Mutations in a minibinder designed against Crinkler (CRN) from Phytophthora megakarya

Target sequence: MLKFYCLMAGKNGLLFSVDINKKQMVEDLQNATKDKWSNTLTGVDACELEIQLTKKGDEWRLSIIEHAALQLGEAEIPDNEKIPLTDPSALIEGVLTVAKMPDPPPGQIHLLVVIRQLQRKW

Starting minibinder: SPFSKEELDEAYEALDEIKEGIYGALAAAVKKRKRSGLSGPKWQKLQMIALDILIVIDEMKEAVDDAKQN

Modelled complex:
Amino acid sequence: MLKFYCLMAGKNGLLFSVDINKKQMVEDLQNATKDKWSNTLTGVDACELEIQLTKKGDEWRLSIIEHAALQLGEAEIPDNEKIPLTDPSALIEGVLTVAKMPDPPPGQIHLLVVIRQLQRKW
Amino acid sequence: SPFSKEELDEAYEALDEIKEGIYGALAAAVKKRKRSGLSGPKWQKLQMIALDILIVIDEMKEAVDDAKQN
Repeated sequence: MLKFYCLMAGKNGLLFSVDINKKQMVEDLQNATKDKWSNTLTGVDACELEIQLTKKGDEWRLSIIEHAALQLGEAEIPDNEKIPLTDPSALIEGVLTVAKMPDPPPGQIHLLVVIRQLQRKW
Repeated sequence: SPFSKEELDEAYEALDEIKEGIYGALAAAVKKRKRSGLSGPKWQKLQMIALDILIVIDEMKEAVDDAKQN
């Protein structure tokens, strides 16, 4: 069992955690996120949630201090430090192995969740 | 819900104000840590506790939104 600390990106900046088995899929992270924030995510399907690893070198990118700086507008995360998980059927253990990431340590923010429709023009 | 929509909106905003205060406090602690040389284990524990508090605040915000829908 792994515990991921997650940030839902956007002006709300919601923080949460998800307990997930490494034999579960990325789709299970998407579903757990939607279930946790069903009122905030009204009109957004779980499949519209893009999960991104935050990676810096061989380590998880975000400390809570770096998160505070992002929220205060004092920093940005470079695009090369965000790895989108594009295959919903990929196993969590496979994702960590491919990305060469350790199991998520406590006290950090491991995942960003982005609503995919915010990346489109209507 | 025993609360009006306006009262729930005020509660949500107050929770966001508390979060903003916590971010400010963390930024101030970083500046003091650099000057004082405070080291890893106590600092890491403070960060873990701050993260848990922020998570609880955001859970309260979802509960407020749930009350507005029901």

All structures were computed, and any gain, loss or preservation of binding was a prediction rather than a measurement.

In trial 1, Asp58→Leu greatly decreased predicted affinity relative to the starting design, which remained the reference. Asp58, in the binder's third helix, had rested against target Leu14 and hydrogen bonded to the backbone of Leu15. The variant could not be placed reliably on the target. Leucine cannot form that bond, and may have left a backbone polar group covered but without a partner.

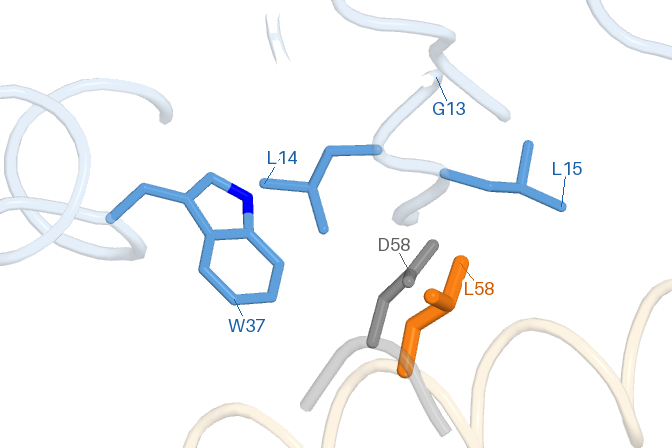
Asp58→Leu near target Leu14 and Leu15, with the old side chain in gray, the new one in orange and target residues in blue. Only one of the repeated predictions is pictured each time, with dashes for its possible hydrogen bonds; some don't hold up in repeat predictions, and the text doesn't count them.

Trial 2, Ala27→Ile + Asp66→Lys, was predicted to bind better and became the reference. In the binder's first helix, Ala27 had only grazed target Leu72, whereas isoleucine packed against target Ala68 and Ala69. In the third helix, Lys66 gave up the aspartate's hydrogen bond to target Asn39. Added nonpolar packing was a plausible source of the gain, but neither mutation was tested alone.

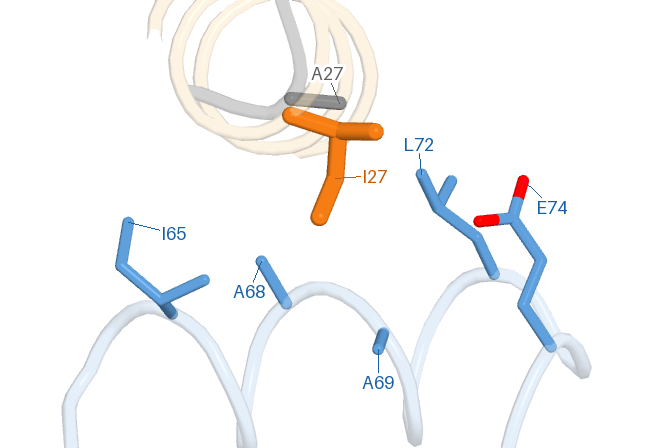
Ala27→Ile beside target Ala68, Ala69 and Leu72.

With Asp58→Asn in trial 3, predicted affinity decreased. Asparagine kept both the contact with target Leu14 and the hydrogen bond to the Leu15 backbone, although binder Lys19 lost its bond to the backbone of target Gly13, and binder Glu62 its bond to the target Asn39 side chain. Because the two residues are nearly identical in size, the result suggested that aspartate's charge mattered, perhaps by making it a stronger acceptor.

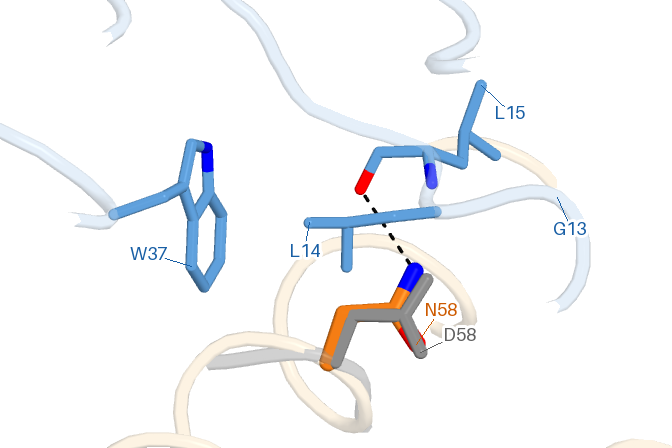
Asp58→Asn beside target Gly13, Leu14 and Leu15.

The Tyr23→Val variant of trial 4 was predicted to bind worse. Tyr23, in the first helix, had lain across His67, Ala68, Gln71 and Leu72 of a target helix and hydrogen bonded to His67. Valine reached only Ala68, and nearby binder Leu26 and Ile27 lost their respective contacts with target Ile65 and Ala69. The small side chain apparently covered too little of this surface.

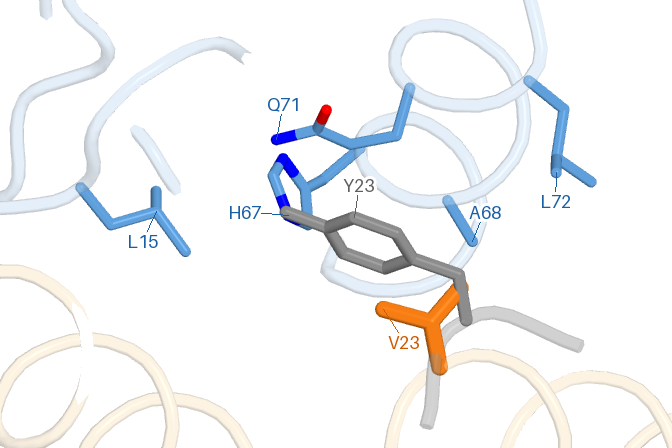
Tyr23→Val facing target His67, Ala68, Gln71 and Leu72.

In trial 5, Asp52→Val increased predicted affinity and was carried into the reference. Asp52, in the third helix, had made only glancing contact with target Tyr5, and valine had no persistent contact with the target, so the contacts did not explain the gain. Removing a charge next to the hydrophobic binder residues Leu51 and Ile55 may have made their burial less costly.

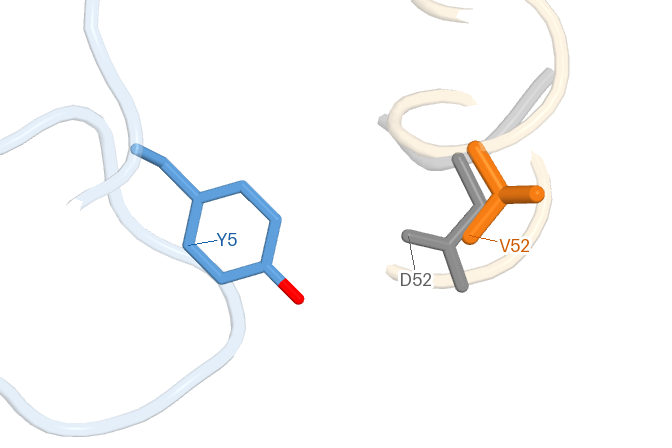
Asp52→Val near target Tyr5.

Trial 6, Ile27→Arg + Lys61→Phe, produced a large decrease in predicted affinity. Arg27 traded the packing on target Ala68 and Ala69 for contact with Leu72 and a salt bridge to Glu74. Lys61, in the third helix, had brushed target Asn12, Gly13 and Leu14, while phenylalanine found no steady partner. Binder Glu62 also lost its hydrogen bond to the backbone of target Ser38. The loss could not be assigned to either mutation, but the new salt bridge evidently did not offset it.

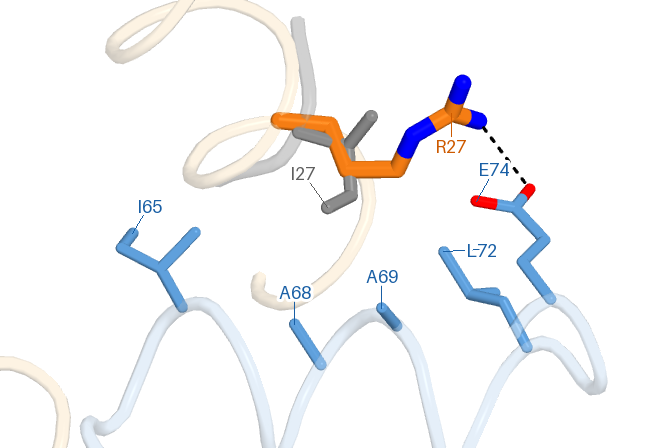
Ile27→Arg near target Ala68, Ala69, Leu72 and Glu74.

Predicted affinity decreased with Ile27→Trp in trial 7. Tryptophan spread over target Ile65, Ala69, Leu72 and Glu74 but did not retain isoleucine's contact with Ala68. Wider coverage was therefore not enough. A compact side chain probably fitted the shallow surface formed by the target alanines more closely than a bulky indole did.

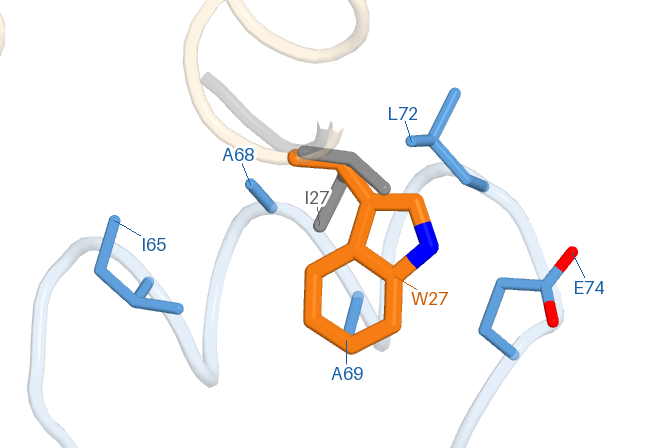
Ile27→Trp beside target Ile65, Ala69, Leu72 and Glu74.

In trial 8, Tyr23→Arg was predicted to bind far worse. Arginine touched and hydrogen bonded to target Gln71 but abandoned His67, Ala68 and Leu72. As with valine, binder Leu26 and Ile27 lost some of their packing. A flexible, charged side chain seemed a poor substitute for a flat ring on this partly nonpolar surface, even with a hydrogen bond of its own.

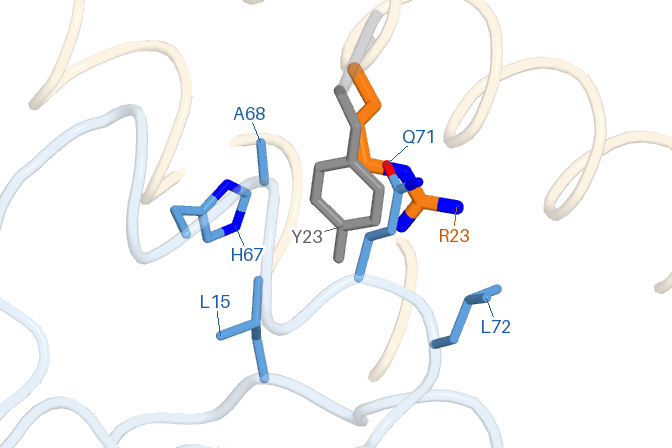
Tyr23→Arg facing target His67, Ala68, Gln71 and Leu72.

Leu54→Phe, in trial 9, decreased predicted affinity. In the reference, this third-helix leucine packed against target Leu15; phenylalanine kept that contact and also reached target Ile64. The contacts alone gave no reason for the loss, although the larger, rigid ring may have crowded a space that leucine already filled adequately.

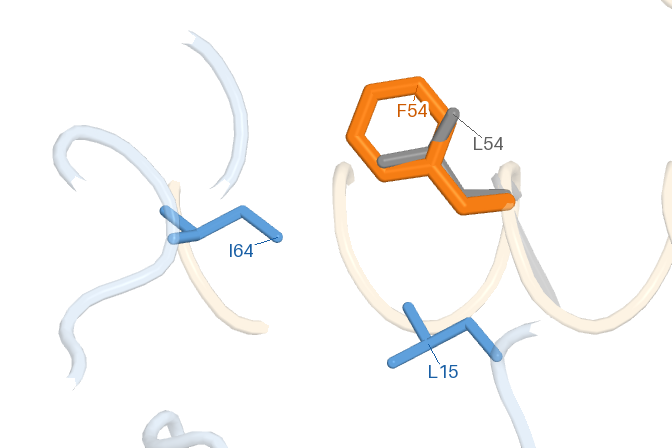
Leu54→Phe beside target Leu15 and Ile64.

Trial 10, Gln69→Asn, left predicted affinity about the same, and the reference was retained. Gln69, near the binder's C-terminus, had hydrogen bonded to the backbone of target Asn39, which the shorter asparagine scarcely reached. This peripheral bond probably contributed little, as is common where water can readily replace either partner.

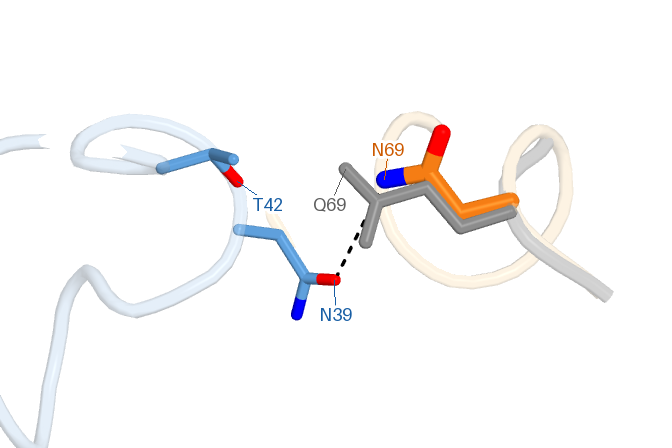
Gln69→Asn near target Asn39 and Thr42.

The Asp65→Ile variant of trial 11 was predicted to bind better and became the reference. Binder Asp65, in the third helix, had hydrogen bonded to target Thr40. Isoleucine instead packed against target Asn39, and binder Glu59 gained packing against target Lys36. The aspartate's bond may not have repaid the cost of partly removing a charged group from water, particularly so near the acidic binder Glu62.

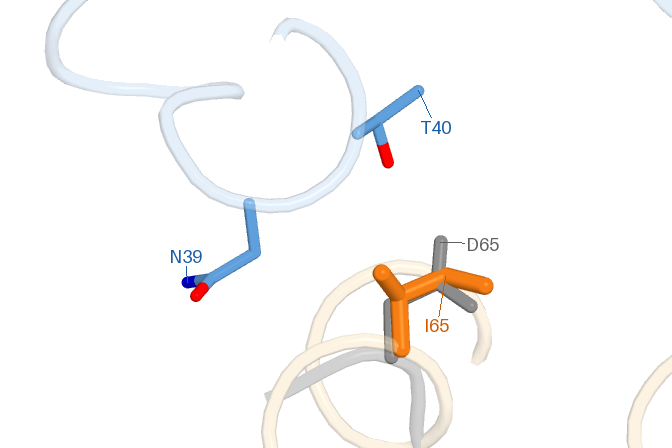
Asp65→Ile beside target Asn39 and Thr40.

In trial 12, Asp58→Glu caused a large decrease in predicted affinity. Glutamate touched target Leu14 and Trp37 but no longer hydrogen bonded to the Leu15 backbone. Surrounding contacts shifted as well, with binder Asp16 losing target Asn12 and binder Lys61 losing target Leu14. Since the charge was preserved, the extra methylene most likely carried the carboxylate out of position.

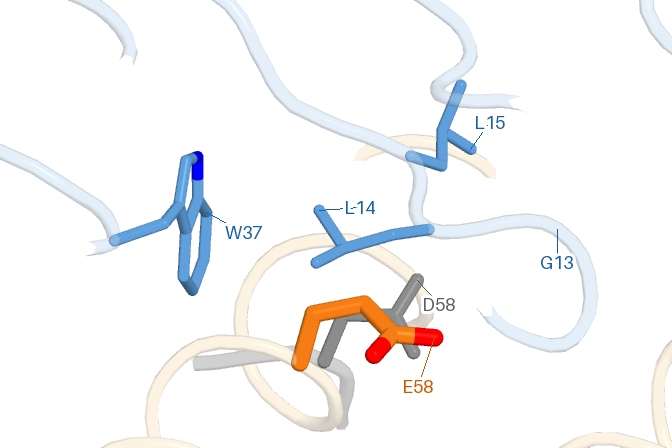
Asp58→Glu beside target Leu14, Leu15 and Trp37.

For Tyr23→Ile in trial 13, predicted affinity decreased. Isoleucine packed against target Ala68 and Gln71 but lacked tyrosine's contacts with His67 and Leu72, and binder Ile27 again lost target Ala69. Together with the valine result, this suggested that hydrophobicity could not replace the reach and flat shape of the ring.

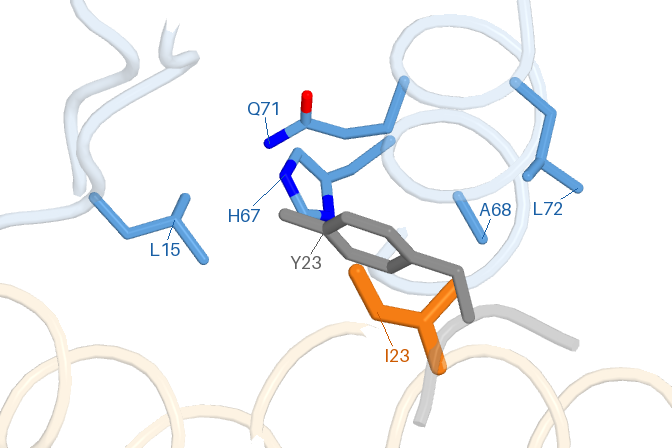
Tyr23→Ile facing target His67, Ala68, Gln71 and Leu72.

Trial 14, Asp58→Lys, was predicted to bind far worse. No dependable bound arrangement emerged, so the lysine's contacts could not be read. It replaced a short, negatively charged acceptor with a long, positively charged donor, which presumably could neither reproduce the bond to the target Leu15 backbone nor fit easily beside Leu14.

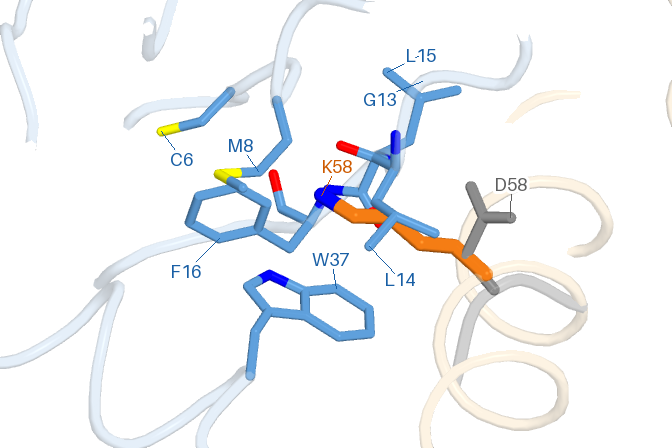
Asp58→Lys, laid onto the earlier design's pose, near target Leu14, Leu15, Phe16 and Trp37.

With Tyr23→His in trial 15, predicted affinity was essentially unchanged, and tyrosine stayed in the reference. Histidine packed against target Ala68, Gln71 and Leu72 but made neither the contact nor the hydrogen bond with His67. Binder Lys61 meanwhile exchanged its packing on target Leu14 for a bond to the Asn12 backbone. Unlike valine, isoleucine and arginine, histidine kept a ring against target Leu72, suggesting that this coverage mattered more than the bond to His67.

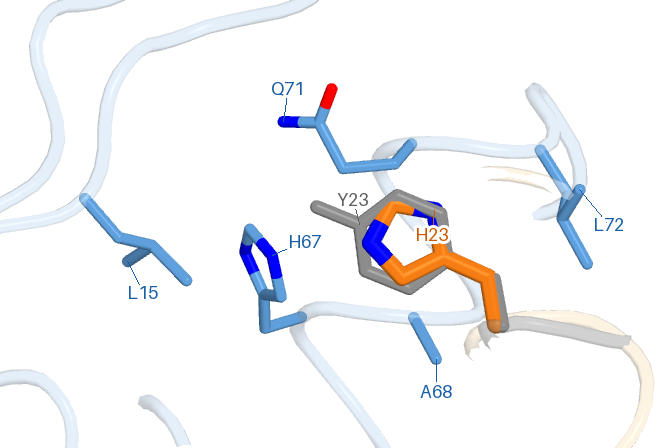
Tyr23→His facing target His67, Ala68, Gln71 and Leu72.

In trial 16, binder Ile65→Gln made no appreciable difference to predicted affinity and was not adopted. Glutamine packed against target Asn39 as isoleucine had, while binder Gln69 went from bonding to that residue's backbone to simply touching it. Because a polar side chain served about equally well, the gain in trial 11 probably reflected removal of the charge or contact with Asn39 more than hydrophobicity.

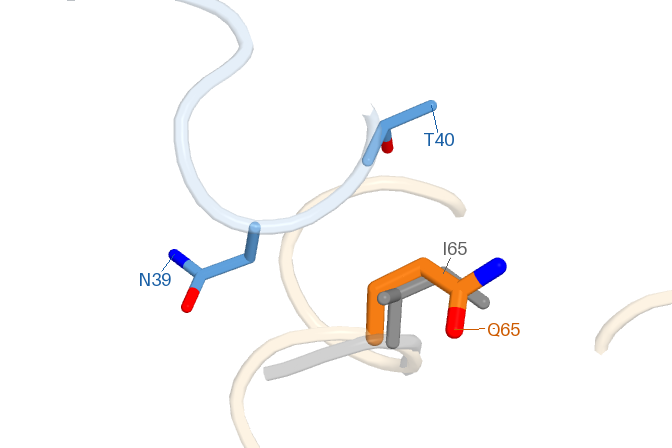
Binder Ile65→Gln beside target Asn39 and Thr40.

The best design overall was that of trial 11, which carried Ala27→Ile + Asp52→Val + Asp65→Ile + Asp66→Lys. It was predicted to bind far better than the starting design, with a confidently modelled interface.

Final minibinder: SPFSKEELDEAYEALDEIKEGIYGALIAAVKKRKRSGLSGPKWQKLQMIALVILIVIDEMKEAVIKAKQN

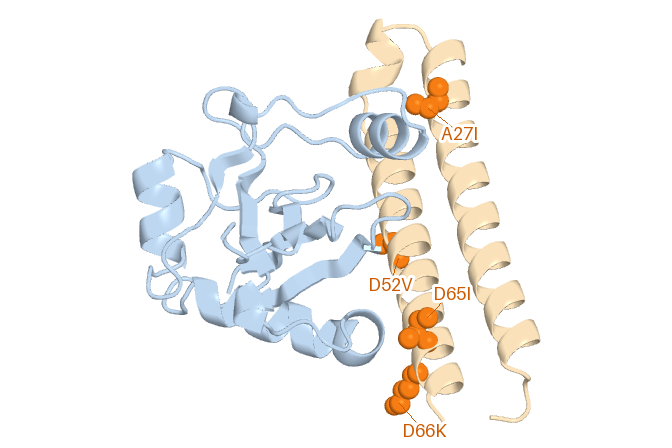
The final complex, with the target in pale blue, the binder in pale orange and side chains that differ from the start as orange spheres.

Taken together, the predictions favored a binder that paired a precisely placed charge with closely fitted packing. Binder position 58 called for aspartate, bonded to the backbone of target Leu15; neutral, longer and positively charged replacements were all disfavored. Position 23 favored an aromatic ring, tyrosine or histidine, across target Ala68, Gln71 and Leu72, over branched aliphatic residues or arginine. Isoleucine was preferred to tryptophan at position 27, and leucine to phenylalanine at position 54, arguing against added bulk at either site.

The modelled interface also rested on binder residues that were never varied, so their preferences remained untested. Leu26, Val30 and Trp43 packed around target Ile65, while Leu51 and Ile55 covered target Tyr5 and Leu15. Lys19 bonded to the backbone of target Gly13, Glu59 formed a salt bridge with target Lys36, and Glu62 bonded to the backbone from target Ser38 to Thr40.

At the margins, the predictions favored uncharged residues over aspartate, namely valine at binder position 52 and isoleucine or glutamine at 65, while position 69 accepted either glutamine or asparagine. They argued against giving up the aspartate at 58 or the ring at 23, and against enlarging a side chain merely to reach more of the target.